# Editing a nanobody against the RASSF7 Ras-associating domain

The target is the Ras-associating domain of human Ras association domain-containing protein 7 (RASSF7): AAMELKVWVDGIQRVVCGVSEQTTCQEVVIALAQAIGQTGRFVLVQRLREKERQLLPQECPVGAQATCGQFASDVQFVLRRTGP

The starting nanobody is: DVQLVESGGGLVQPGGSLRLSCVASGFTISNNLMGWVRQAPGKGLEWVSDISPRGTINYADSVKGRFAISRDNAKNTLYLQMNRLKPEDTAVYYCARHSGDTSGGGFHIIDIAGQGTQVTVSS

This is the structural model for those sequences.
Amino acid sequence: AAMELKVWVDGIQRVVCGVSEQTTCQEVVIALAQAIGQTGRFVLVQRLREKERQLLPQECPVGAQATCGQFASDVQFVLRRTGP
Amino acid sequence: DVQLVESGGGLVQPGGSLRLSCVASGFTISNNLMGWVRQAPGKGLEWVSDISPRGTINYADSVKGRFAISRDNAKNTLYLQMNRLKPEDTAVYYCARHSGDTSGGGFHIIDIAGQGTQVTVSS
């Protein structure tokens, strides 16, 4: 089934189509970095209100969002550079 | 400001055809990876087709052979010709600009889309 993930990149919200429940954080990070033409080290950060959690490379963002229960629709994902 | 405006949707019988249009303003479509995505009722966003700056065209398997993407660079307008329409093609169709100039490894990254145009295929 078609799914999407919305990720903030440098203040612009981008939509990642083609994700599934098995899509890993690392796959999303690589795809976003390639799409914006940037090199370096990036992480995917889950933001819920004022709380942030850096996702592990093997974590699945769709699943991580779902574990937030009734607040899942308030979850935001941010691509954050951590190094060159 | 960057804007994409879709038109051409409507109600059509199975087997029918529609042509969607998308007028872009605030940027030049020929310099961007442009495409169409759609959202069926209660479903997520499904990529349909794109066309690269160099004219390379790709389609989702579900529409290949039935849909044709094109553009008119002079009018800054993107098109989607939809033939042999099926009930499962019912969706809101969005014109989209992709991030960068290439698709990323089986994912389709979108940085702007229009408000969409409804396509309903029903007898």

The site combines a target strand around R14 to V19 with a helix spanning E27 to A35. The binder's CDR3 loop pairs with the strand backbone to backbone, H108 with target C17 and I110 with target V15, while binder F107 and I109 lie between strand and helix. Target R14 takes a hydrogen bond from binder S99 and a salt bridge from binder D111. From the nanobody framework, L45 meets target E4 and C17.

Numbering is sequential along each chain, not by an antibody scheme. All structures here are models, and every binding outcome is a prediction computed from them rather than a measurement.

## S103→R and F107→L

With S103→R and F107→L, computed binding stays about level, and the starting design remains the running best. Leucine covers the same target patch as phenylalanine (V16, G18, V19, T23, E27 and A31), suggesting that the aromatic ring is dispensable. Binder position 103 has no lasting contact before or after.

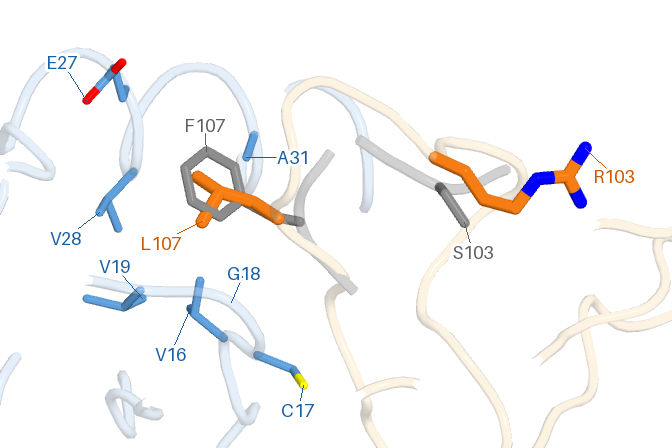
F107→L and S103→R, with old side chains gray, new ones orange and target residues, including V16, V19 and E27, blue. Throughout, dashed lines are the polar contacts of just the one model drawn; the description keeps to bonds found in a majority of the models.

## S99→F, F107→V and D111→Y

Combining S99→F, F107→V and D111→Y sends computed binding sharply down. The binder can no longer be placed reliably, so only the old contacts offer clues. The edits replace the polar partners of target R14 and shorten a hydrophobic side chain, and either change could be costly.

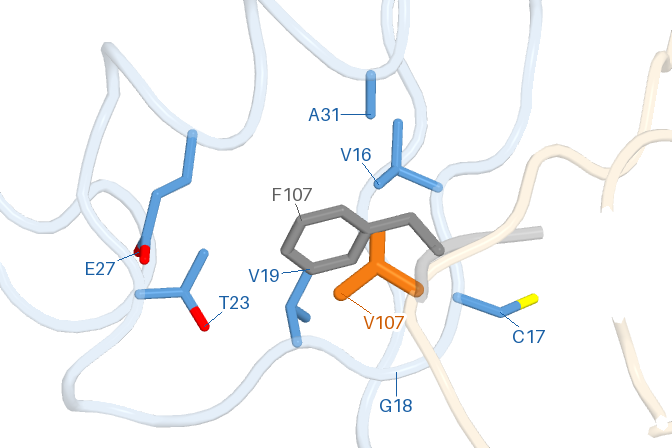
F107→V among target V16, V19, T23, E27 and A31.

## S30→G, I57→A, D101→S and G105→L

Computed binding goes up slightly with S30→G, I57→A, D101→S and G105→L, and all four enter the running best. Binder S101 now grazes target Q34 and A35, and L105 brushes target E27, where their predecessors had no stable contact. These light touches on the helix may help, though binder positions 30 and 57 could contribute indirectly.

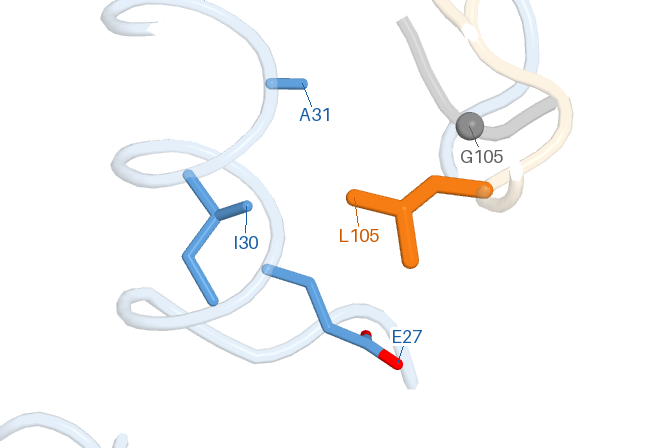
G105→L beside target E27, I30 and A31.

## T102→I and S103→R

T102→I and S103→R leave computed binding essentially unchanged and are not kept. Binder T102 only skims target A31, whereas isoleucine rests against A31 and Q34. Position 103 meanwhile loses its faint contact with target Q34, so the closer packing comes with no net benefit.

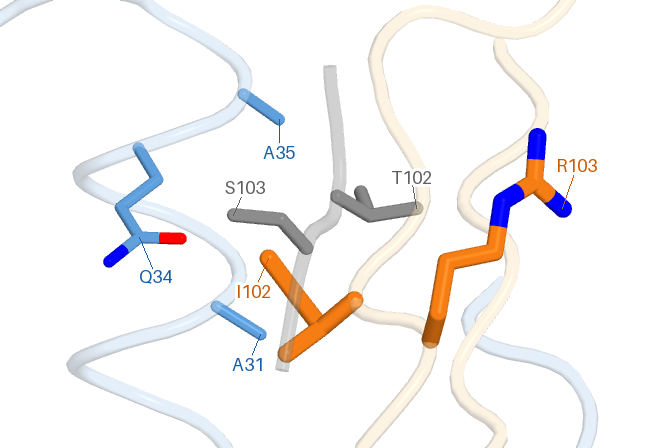
T102→I and S103→R with target A31, Q34 and A35.

## S99→F, F107→L and I110→M

With S99→F, F107→L and I110→M, computed binding goes down. Binder positions 107 and 110 keep their contacts, which points suspicion at 99. Phenylalanine leans on target R14 and A35 but cannot make serine's hydrogen bond to R14. That arginine also loses contact with binder I109 and sits near binder R97, a potentially repulsive pairing.

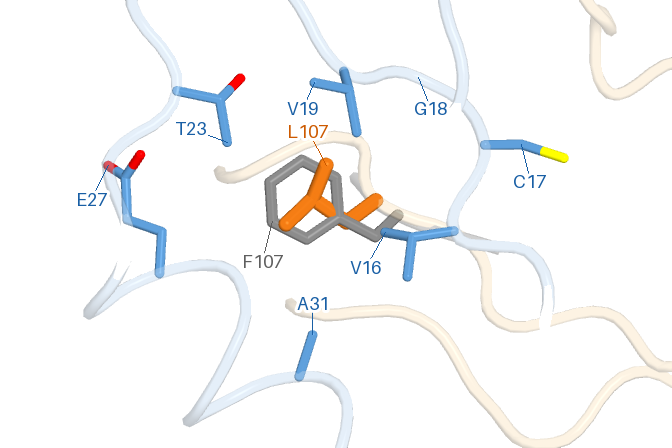
F107→L against target V16, G18, V19, T23 and E27.

## R54→G and F107→L

The pair R54→G and F107→L nudges computed binding up and joins the running best. Leucine retains phenylalanine's contacts and also reaches target V28, while binder E46 settles against target A2. Binder position 54 has no persistent contact either way. Since F107→L also appears in level and poorer variants, leucine looks compatible with this patch rather than clearly superior.

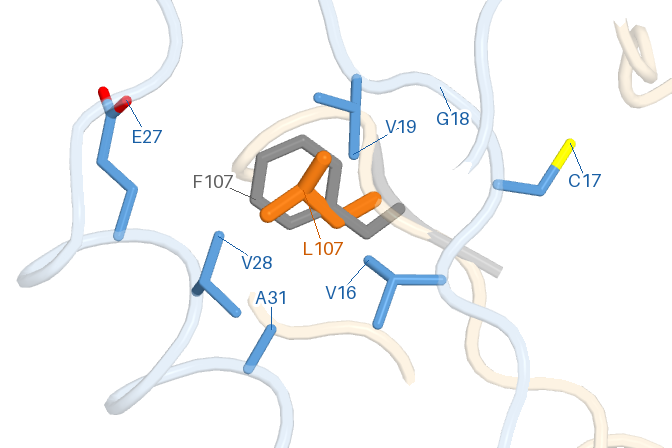
F107→L with target V16, V19, E27, V28 and A31.

## S99→F, L107→V and H108→R

Computed binding goes far down under S99→F, L107→V and H108→R. Valine, shorter and branched close to the backbone, only skims the patch that leucine fills. F99 again forfeits the hydrogen bond to target R14, and the framework loses its hydrogen bonds to target A2 and E4. Binder R108 preserves the backbone pairing with target C17, so the other edits are the likelier causes.

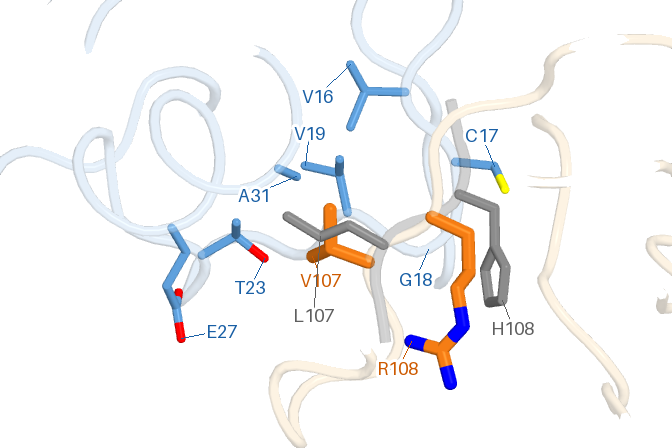
L107→V and H108→R alongside target V16, C17, G18, T23 and A31.

## L107→M, I109→F and I110→E

L107→M, I109→F and I110→E drive computed binding steeply down, leaving no trustworthy model of the complex. In the running best, I109 nestles among target R14, V16, A31, L32 and A35, where phenylalanine may be too bulky. Glutamate at 110 also favors a strand less than isoleucine does, but the three effects cannot be separated.

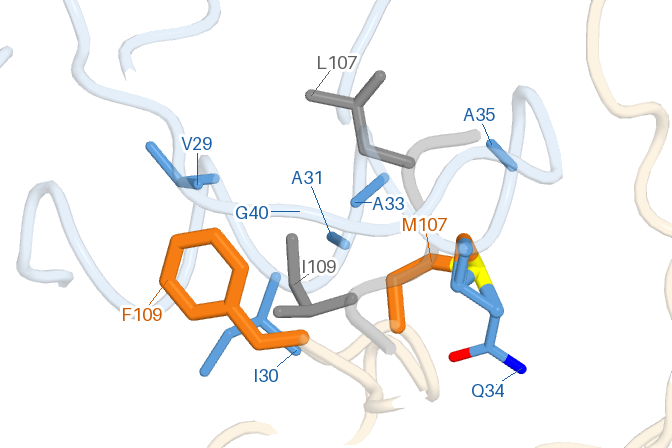
L107→M and I109→F, with the old binder overlaid on the new pose, near target I30, A31, Q34 and A35.

## A57→I and S103→P

After A57→I and S103→P, computed binding goes down. Neither position holds a target contact before or after. Elsewhere, binder T102 gains target A31 and binder E46 loses target A2, which hardly explains the result. Proline might constrain CDR3 unfavorably, or restoring isoleucine might act indirectly.

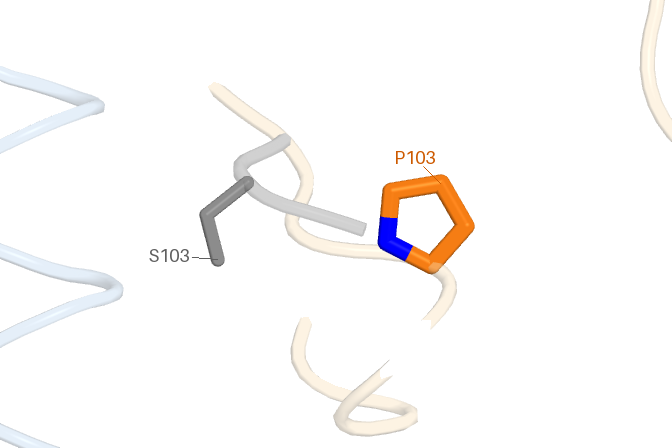
S103→P, with the old binder overlaid on the new pose and no target residue near enough to draw.

## G30→S, A57→P, S101→D and L105→G

G30→S, A57→P, S101→D and L105→G together bring computed binding down. In the running best, L105 now lies against target E27 and I30, and glycine gives up that packing. This is the most visible explanation, although proline at 57 or the restored charge at 101 could also matter.

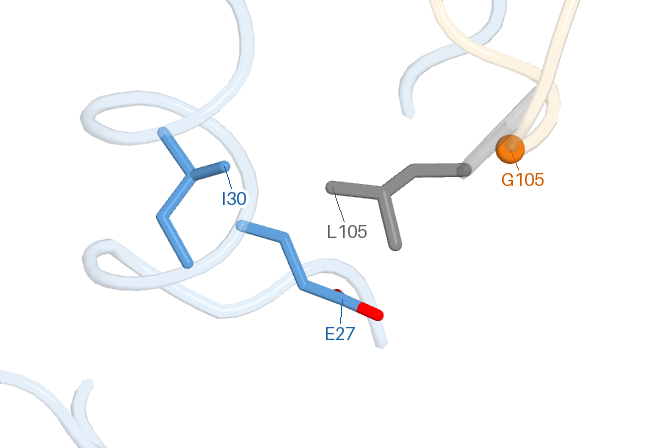
L105→G next to target E27 and I30.

## L107→Q, I109→Q and I110→N

With L107→Q, I109→Q and I110→N, computed binding goes down a long way, and the binder's placement becomes uncertain. Polar amides replace the aliphatic side chains at the heart of the interface. They are probably a poor match for target V16, V19, A31 and L32, whose side chains cannot replace the hydrogen bonds an amide makes with water.

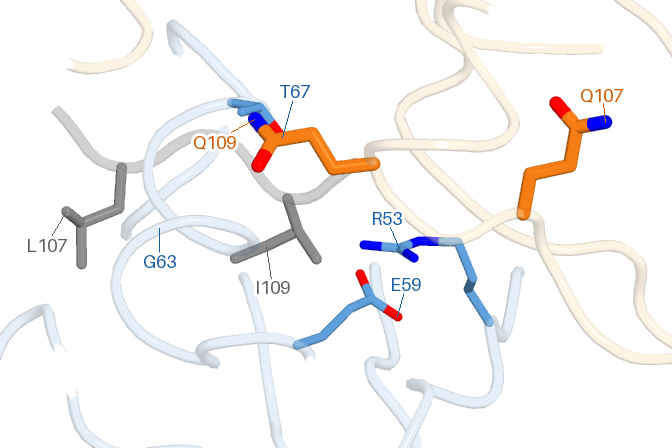
L107→Q and I109→Q, with the old binder overlaid on the new pose, near target R53, E59, G63 and T67.

## I29→V and S52→N

Computed binding holds about steady with I29→V and S52→N, so the running best stands. Neither position engages the target in either form. A backbone hydrogen bond between binder G44 and target A2 disappears at no evident cost.

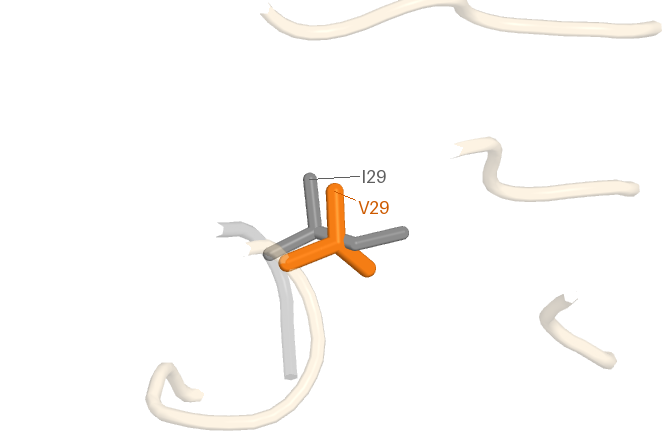
I29→V, with no target residue close enough to show.

## T28→S, S52→N and S103→R

T28→S, S52→N and S103→R take computed binding up, making this variant the running best. None of these positions has a stable target contact, old or new. Binder T102 gains target A31 while L107 loses target V16, so the contacts offer no clear reason. S52→N and S103→R have each appeared in level variants, but with other partners, so T28→S cannot be given the credit.

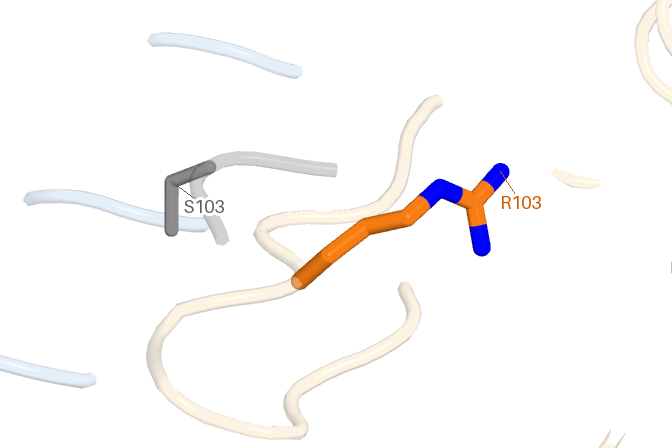
S103→R, with the old binder overlaid on the new pose and no target residue within drawing range.

## S101→Y, T102→I and L105→T

Under S101→Y, T102→I and L105→T, computed binding goes sharply down. Isoleucine at 102 touches target A31 and Q34 but loses threonine's hydrogen bond to Q34, which binder Y101 merely brushes. T105 lets go of target I30 and scarcely reaches E27, and binder S99 loses its bond to target R14. As T102→I was tolerated earlier, the other edits or the combination seem more likely responsible.

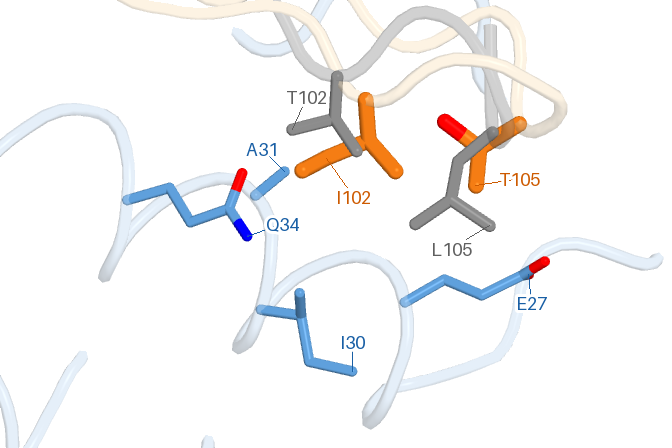
T102→I and L105→T facing target E27, I30, A31 and Q34.

## The final design and what the target wants

The best design overall carries T28→S, S30→G, S52→N, R54→G, I57→A, D101→S, S103→R, G105→L and F107→L, and its computed binding is far above that of the start.

Its sequence is: DVQLVESGGGLVQPGGSLRLSCVASGFSIGNNLMGWVRQAPGKGLEWVSDINPGGTANYADSVKGRFAISRDNAKNTLYLQMNRLKPEDTAVYYCARHSGSTRGLGLHIIDIAGQGTQVTVSS

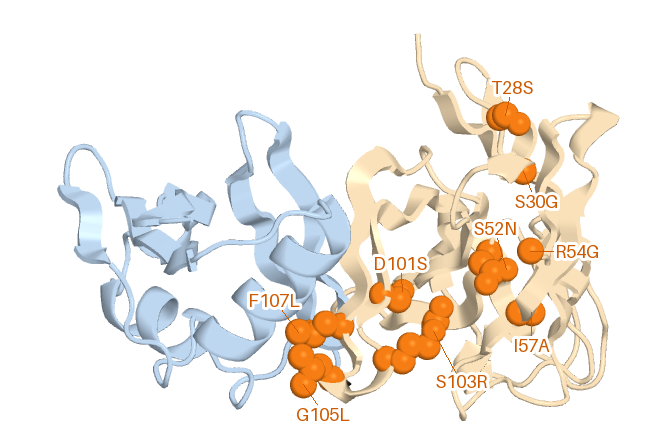
The whole final complex, with the target pale blue, the binder pale orange and side chains that differ from the start as orange spheres.

The predictions favor a CDR3 that pairs with the target strand through the backbone of binder positions 108 and 110, supported by framework L45. Between strand and helix they favor hydrophobic side chains: leucine or phenylalanine at binder 107 and isoleucine at 109. Around that core, they prefer leucine at 105 against target E27 and I30, and a small polar serine at 99 bonded to target R14. Binder T102 suits target A31 and Q34, though isoleucine can be tolerated there.

The models argue against phenylalanine at binder 99, valine at 107, glycine or threonine at 105, a bulky ring at 109, and polar replacements across 107, 109 and 110. Each warning is an inference from edits made in combination, and some of the predicted gain comes with changes that make no direct contact at all.